The target is methylated-DNA--protein-cysteine methyltransferase from Halobacteriales.

Target sequence: MEPAGIYARAIDYLDRYVQVGLAGDRIIAVSFPETPANDAATDHPLLDRLEAYFEGEPVSFESETVALTMATDHRDVLETLRSVPYGEGITVEALTRMTPGLDPDAEADVRLVRSALAENPVPLVVPDHRVRDGPSGAPPGVEQKLRSIEGLA

Starting binder sequence: MSERRKKIIEKAERIVKEVLEEFGLEPSSLSEDFLDDFEAIAEYLVAVNPGASYEEIKEEMRKILKKALGLQ

Predicted complex (target, then binder):
């Protein structure tokens, strides 16, 4: 098992790095900086899978273990989103309906879902880019490229 | 498991225990998934911040717990 730390790899398609924070087998954070953290390691099986995703392979991250320590309501939204498969897009309304205990007719619940998407600490792995009309934890340019990879508008 | 990794894990576990005690929480009152995630984040923060003091890492863990409990 690889040490806890920051791992990063250059991704030509993004003109950026994919950078992940890991502890044990748990993903703590995903980001897409132009320059990686100084101490970032470059060799991890997850980076191989991420690289394959950016090369156009329909890689699923649903089975990856992710640390989600935000408020329970935000956590429930993000856990529900994890079930949306590669290449399938949904709306904020649909995600609200899918999330246990939320009501898409309740304006406050729709706002909660949008907040959870904007504050997603692990974009791509938790696929907020598959929510067509919602915000993302990824930079807008990166989000657009993730959608393009998967054939989403 | 390397000796350095063992020390990081021990420090993270101690931080988690102390932070939960400060909030009056028993580990048994929290979901297993939350505890696992909370411990993993502590381990991560210890590992990636070798220059940070014990109290600086504890403060970050307090902020995370407050947010998770809906206190901030």
């Amino acid at each position: 098992m690889e040490p806890a730390g920051i791992y990063a790899r250059a991704i030509d398609y993004l003109d950026r790095y994919v950078q992940v924070g890991l502890a044990g087998d748990r993903i703590i954070a995903v980001s897409f900086p132009e320059t990686p953290a100084n101490d970032a390691a470059t060799d991890h099986p997850l980076l191989d899978r991420l690289e394959a995703y950016f090369e156009g392979e329909p890689v699923s991250f649903e089975s990856e273990t992710v640390a989600l320590t935000m408020a329970t309501d935000h956590r429930d939204v993000l856990e529900t989103l994890r079930s949306v498969p590669y290449g399938e897009g949904i709306t904020v309304e649909a995600l609200t309906r899918m999330t246990p205990g939320l009501d898409p007719d309740a304006e406050a619940d729709v706002r909660l879902v949008r907040s959870a998407l904007a504050e997603n600490p692990v974009p791509l792995v938790v696929p907020d880019h598959r929510v067509r009309d919602g915000p993302s934890g990824a930079p807008p340019g990166v989000e657009q490229k993730l959608r393009s990879i998967e054939g989403l508008a | 498991m390397s000796e350095r990794r063992k020390k990081i894990i021990e420090k993270a576990e101690r931080i988690v225990k102390e932070v939960l005690e400060e909030f009056g929480l028993e580990p048994s009152s929290l979901s297993e998934d939350f505890l696992d995630d909370f411990e993993a984040i502590a381990e991560y923060l210890v590992a990636v911040n070798p220059g940070a003091s014990y109290e600086e890492i504890k403060e970050e863990m307090r902020k995370i717990l407050k947010k998770a409990l809906g206190l901030q």

Every structure and binding outcome here is a prediction from a modelled interface, not a measurement.

## Mutant 1: D37W

Binder Asp37, on helix 2, formed a salt bridge with target Arg26, touched Ala67 and hydrogen-bonded to the Leu68 backbone. With tryptophan there, the mutant ranked far worse than the start, which was the first reference. It could not be placed reliably, probably because a bulky, neutral ring cannot replace those polar contacts.

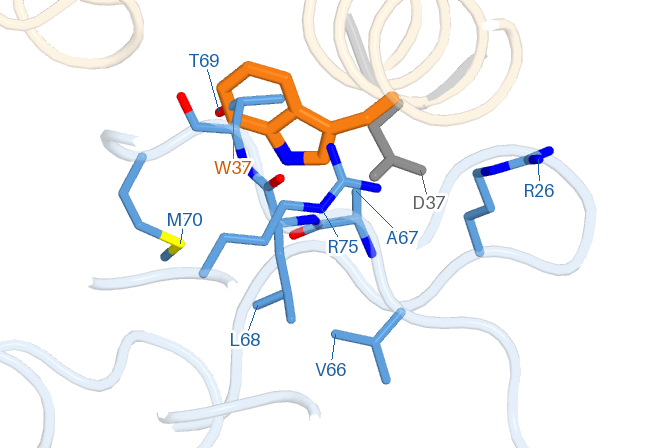
D37W overlaid on the reference pose, with the old side chain gray, the new one orange, and target residues including Arg26, Ala67 and Leu68 blue. These views use one predicted model apiece and draw its polar contacts as dashes; the text goes by what most predictions agree on, which may be fewer bonds.

## Mutant 2: D36Y/Y44E

Also on helix 2, Asp36 paired with target Arg26, while Tyr44 covered target Gly5, Ile6, Gly21 and Ile28. Computed binding fell steeply, leaving no trustworthy pose. A charge on that nonpolar patch is a likely cause, though D36Y may have contributed.

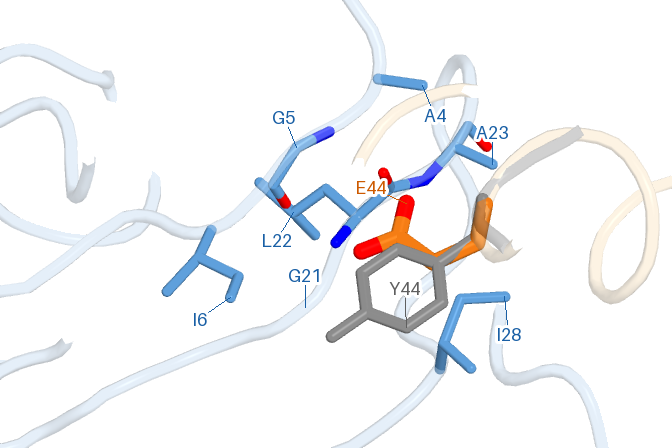
Y44E superimposed on the reference pose near target Gly5, Ile6, Gly21 and Ile28.

## Mutant 3: A68M

Binder Ala68, on helix 3, only grazed the target from Thr69 to Thr72. Methionine came out ahead in the prediction, and this mutant became the reference. Met68 rested against target Thr69, as binder Ile64 now did too. The longer nonpolar side chain probably filled space that alanine could not reach.

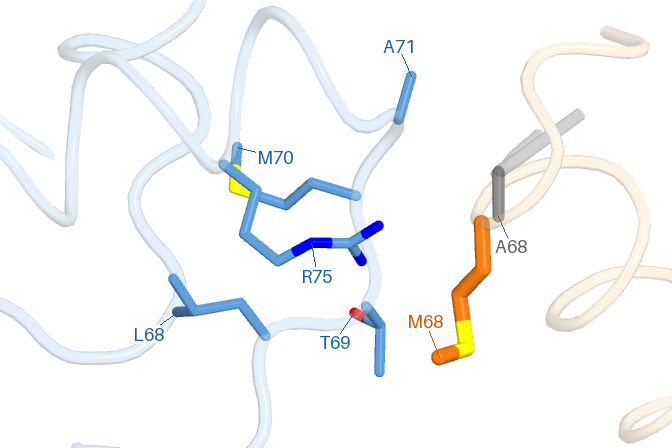
A68M beside target Thr69, Met70 and Ala71.

## Mutant 4: R5L/D37V

Binder Arg5, on helix 1, hydrogen-bonded to the target's Met1 backbone and touched Pro3; binder Asp37 engaged target Arg26 and Ala67. The mutant scored far below the reference. Leu5 had no lasting contact, Val37 kept only Ala67, and the binder shifted, losing contacts from its Ala40 and Glu43. A new salt bridge from binder Asp33 to Arg26 apparently could not compensate.

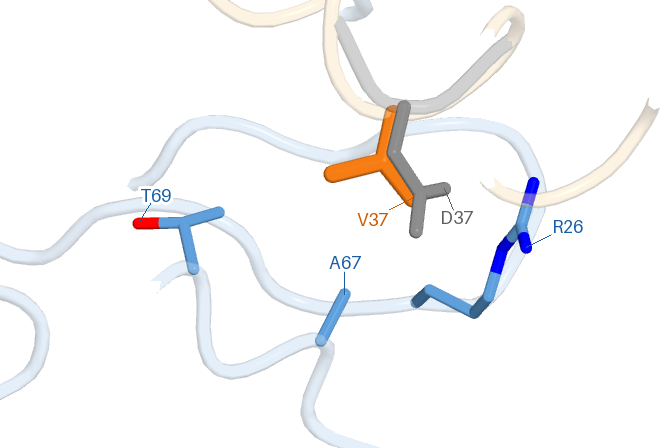
D37V near target Arg26, Ala67 and Thr69, with the old binder overlaid on the new pose.

## Mutant 5: D37F/K67L

These edits replaced binder Asp37, the partner of target Arg26, and binder Lys67, which skimmed target Thr69 to Ala71. The modelled interaction got much weaker. The binder adopted a different pose, with Phe37 around target Ile6, Val20 and Val30, and Leu67 against target Ile6 and Asn38. Losing the aspartate plausibly unseated the original arrangement.

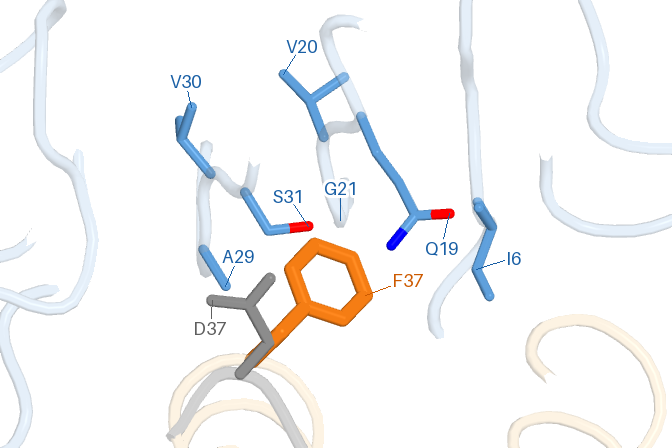
D37F among target Ile6, Val20 and Val30, with the old binder superimposed on the new pose.

## Mutant 6: D36E/Y44F

Binder Asp36 paired with target Arg26, and binder Tyr44 lay on the target's Ile6 and Ile28 patch. The mutant ranked about level, so the reference stayed. Glu36 and Phe44 reproduced the old contacts, suggesting that the charge and the ring mattered more than the acid's length or the tyrosine hydroxyl.

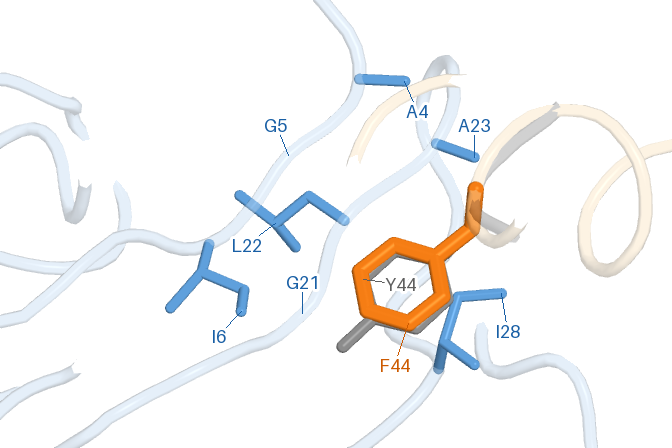
Y44F against target Gly5, Ile6, Gly21 and Ile28.

## Mutant 7: D36E/V48D

Binder Asp36 bridged to target Arg26, while Val48, further along helix 2, touched target Gly5 and Ile6. This pair came out far behind in the prediction, with no dependable placement. Since Glu36 had been tolerated in mutant 6, the likelier problem was Asp48, whose charge would be costly to bury against nonpolar surface.

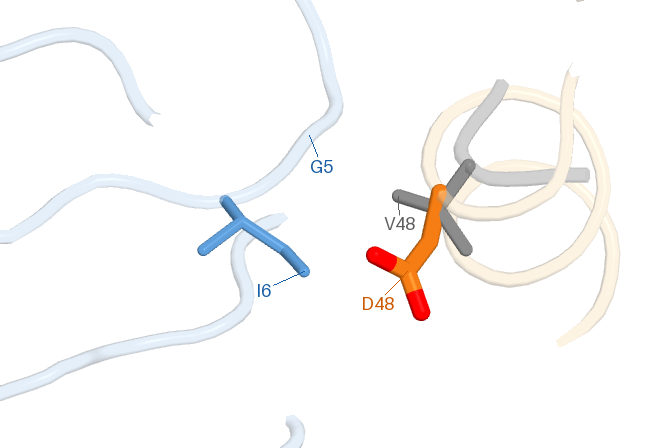
V48D next to target Gly5 and Ile6.

## Mutant 8: E43I/Y44N

Binder Glu43 leaned on target Ala4 and Ala23, beside the patch under binder Tyr44. Replacing both sent computed binding sharply down, and no convincing complex emerged. Small, polar asparagine probably could not cover the ring's footprint, although the effect of E43I was not separated.

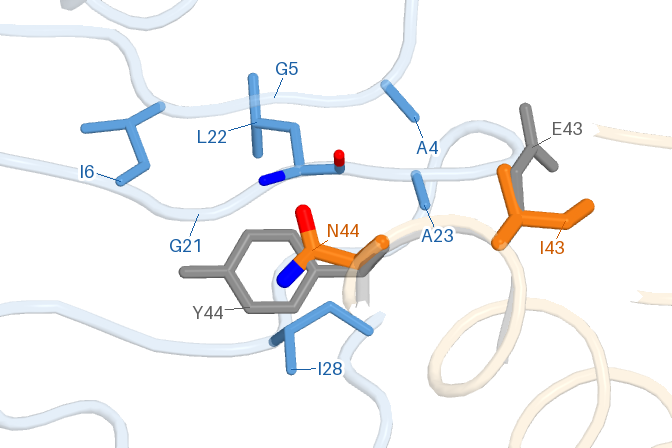
E43I/Y44N overlaid on the reference pose near target Ala4, Ile6, Ala23 and Ile28.

## Mutant 9: A40G

Ala40, on binder helix 2, sat against target Arg26. Removing just its methyl group made the mutant rank far worse. Gly40 hardly reached the target, and binder Glu43 lost target Ala23. Alanine likely supplied both a close fit and helix stability, which flexible glycine tends to reduce.

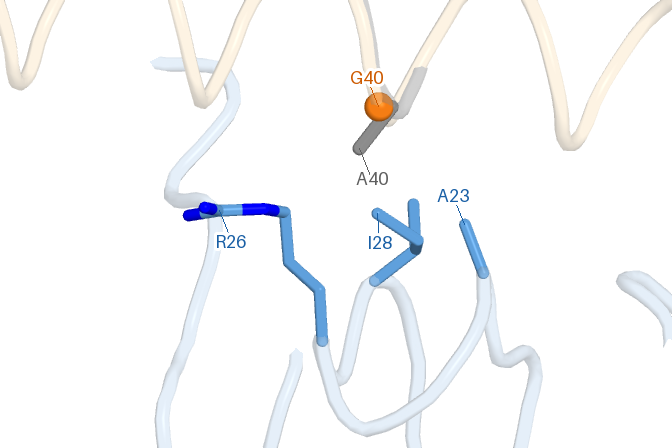
A40G facing target Ala23, Arg26 and Ile28.

## Mutant 10: E43L

Binder Glu43 touched target Ala4 and Ala23 without forming a salt bridge. With leucine, computed binding was essentially unchanged, and the edit was not kept. Leu43 met target Pro3 and binder Asp37 gained a bridge to target Arg75, but binder Ala40 and Tyr44 lost target Arg26 and Gly5, respectively. Gains and losses may have cancelled.

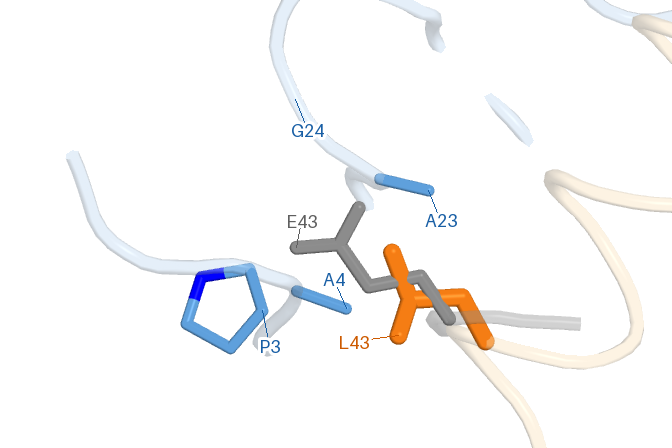
E43L near target Pro3, Ala4 and Ala23.

## Mutant 11: Y44K/G70Y

Binder Tyr44 occupied the target's nonpolar patch, whereas Gly70, in a binder loop, merely brushed target Ala71. The modelled interaction became far weaker and its geometry uncertain. Charged lysine seems a poor substitute for the ring, but a cost from Tyr70 cannot be excluded.

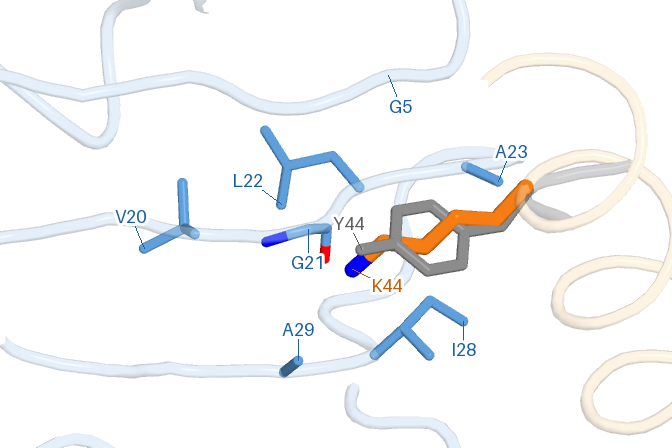
Y44K superimposed on the reference pose by target Gly5, Gly21 and Ile28.

## Mutant 12: E43L/Y44F

Binder Glu43 contacted target Ala4 and Ala23, and binder Tyr44 contacted target Gly5, Ile6, Gly21 and Ile28. The combination scored above the reference and replaced it. Leu43 and binder Ile8 met target Pro3, while Phe44 traded Gly5 for Ala4. Binder Asp37 gained links to target Arg75 and the Leu68 backbone, though binder Ile41 lost target Ile28. Because E43L alone had been neutral, removing the hydroxyl appears to have helped in this setting, perhaps by letting helix 2 settle differently.

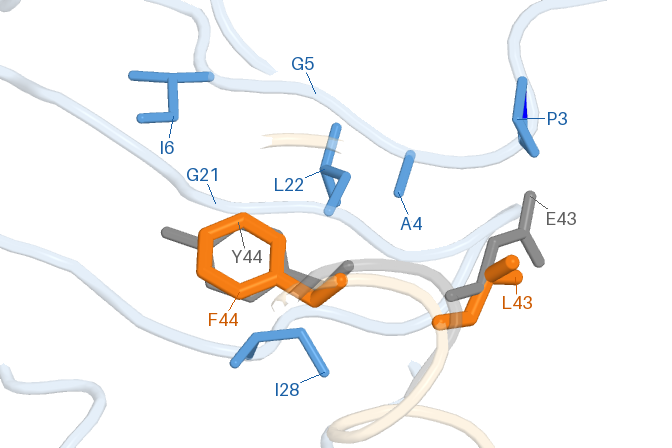
E43L/Y44F against target Pro3, Ala4, Ile6 and Ile28.

## Mutant 13: M1R/F44Q

The binder's Met1 had no persistent target contact, while its Phe44 covered target Ala4, Ile6, Gly21 and Ile28. The mutant fell far behind in the prediction and lacked a credible pose. Putting polar glutamine in place of the ring was the more plausible cause.

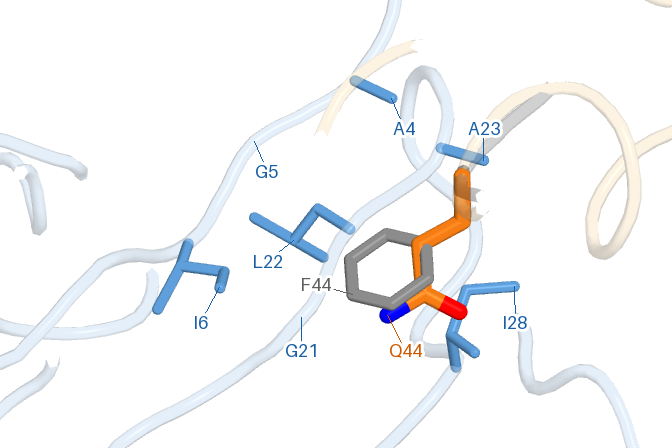
F44Q overlaid on the reference pose near target Ala4, Ile6, Gly21 and Ile28.

## Mutant 14: D36E/F44V

Binder Asp36 paired with target Arg26, and binder Phe44 spanned the nonpolar patch. The result ranked far worse, with no reliable placement. Given the earlier tolerance of Glu36, this suggests that being nonpolar was not enough at position 44: valine is much shorter than phenylalanine.

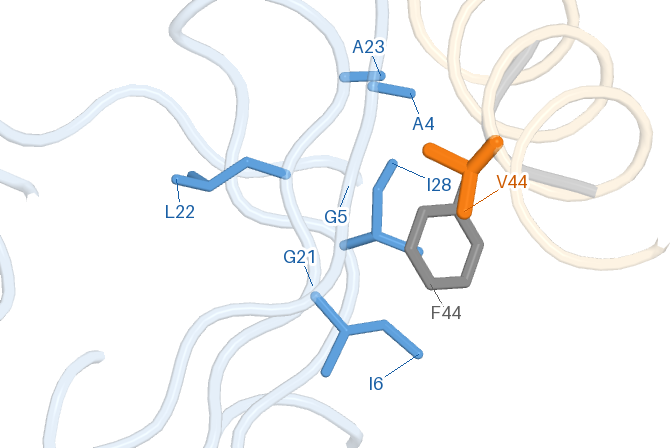
F44V superimposed on the reference pose beside target Ile6, Gly21 and Ile28.

## Mutant 15: I8R/I64V

Binder Ile8 touched target Pro3, and binder Ile64 touched target Thr69. Computed binding went down. Val64 still reached Thr69, but Arg8 found no stable partner, and binder Arg5 and Leu43 also left Pro3. Binder Asp37 lost its backbone hydrogen bond to the target. Despite some new packing elsewhere, disruption around Pro3 may explain the decline, though neither edit was tested alone.

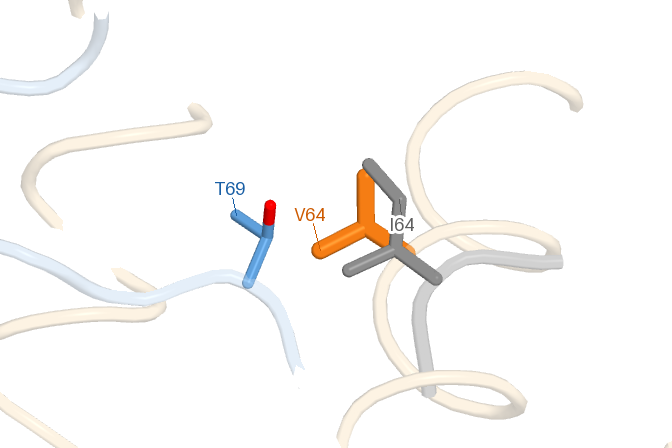
I64V beside target Thr69.

## Mutant 16: D36G/I41N

Binder Asp36 bridged to target Arg26, and binder Ile41 rested on target Thr69. The mutant scored below the reference. Gly36 lost the salt bridge, Asn41 touched target Ile28 and Thr69, and binder Met68 lost contact with target Met70. The missing charge, a more flexible helix and a partly buried amide could each have contributed.

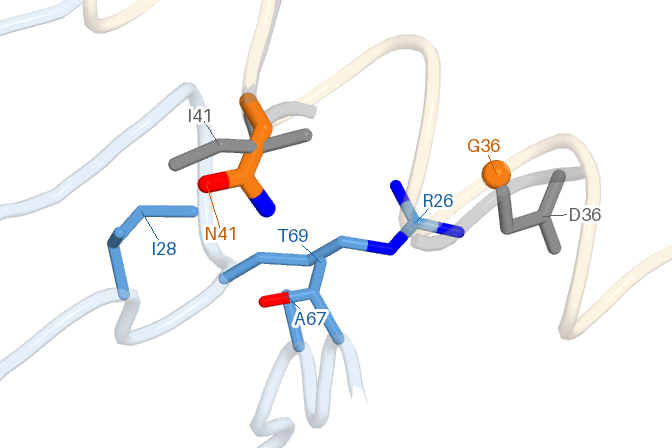
D36G/I41N near target Arg26, Ile28 and Thr69.

## Mutant 17: D37M

Binder Asp37 now linked target Arg26 and Arg75, touched Ala67 and hydrogen-bonded to the Leu68 backbone. Methionine made the modelled interaction far weaker, and the pose could not be trusted. Even a flexible side chain failed to substitute, which points to a need for the carboxylate.

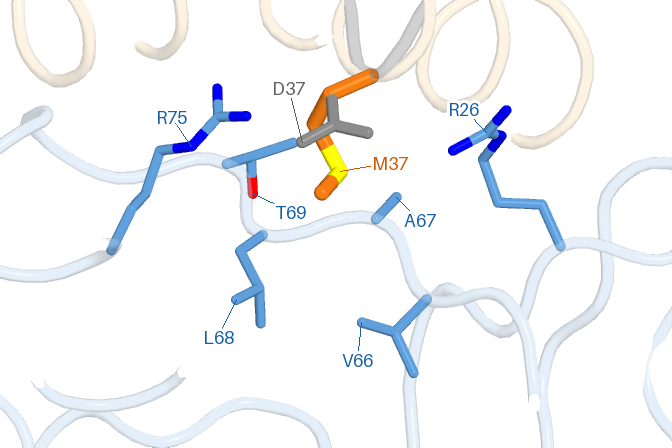
D37M overlaid on the reference pose among target Arg26, Ala67, Leu68 and Arg75.

## Mutant 18: R5S/D36E

Binder Arg5 contacted the target's Met1 backbone and Pro3, while binder Asp36 paired with target Arg26. Computed binding went up, making this mutant the reference. Ser5 kept Pro3 but gave up the hydrogen bond, and Glu36 preserved the salt bridge. These contacts do not explain the gain, and neither edit can be credited alone.

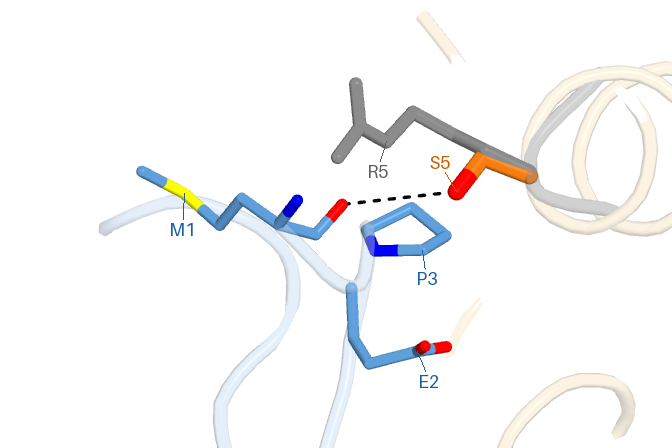
R5S next to target Met1, Glu2 and Pro3.

## Mutant 19: I9L/F44I

Ile9, on binder helix 1, touched target Pro3, and binder Phe44 lay across target Ala4, Ile6, Gly21 and Ile28. The mutant ranked far worse and gave no dependable complex. Branched isoleucine, like valine, probably could not mimic a flat ring, although I9L may share responsibility.

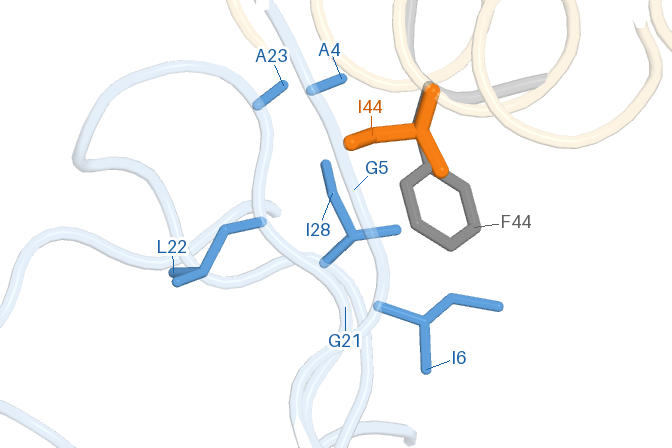
F44I superimposed on the reference pose near target Ala4, Ile6, Gly21 and Ile28.

## What this target wants from a binder

The best design was mutant 18, which carried R5S/D36E/E43L/Y44F/A68M. It ranked far better than the start, and its interface was predicted with confidence.

Final binder sequence: MSERSKKIIEKAERIVKEVLEEFGLEPSSLSEDFLEDFEAIALFLVAVNPGASYEEIKEEMRKILKKMLGLQ

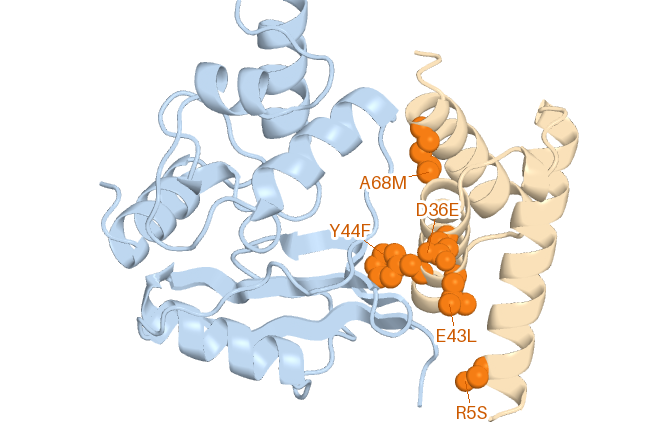
The final complex, with the target pale blue, the binder pale orange and side chains that differ from the start as orange spheres.

The predictions favor an interface carried by binder helix 2. Its polar side needs Asp37, engaging target Arg26, Arg75 and the Leu68 backbone, supported by either acid at position 36 and by Ala40 against Arg26. Its nonpolar side needs an aromatic ring at 44 over target Ile6, Gly21 and Ile28, best as phenylalanine alongside Leu43. Binder Ile41 and Val48 also seem best kept nonpolar.

At the edges, the predictions favor nonpolar packing from binder Met68 and Ile64 onto target Thr69, and probably from binder Ile8 onto target Pro3. They argue against neutral, hydrophobic replacements for Asp37 and against glycine at 40. With less certainty, because those edits came in pairs, they also disfavor nonaromatic residues at 44 and charges at 8 or 48.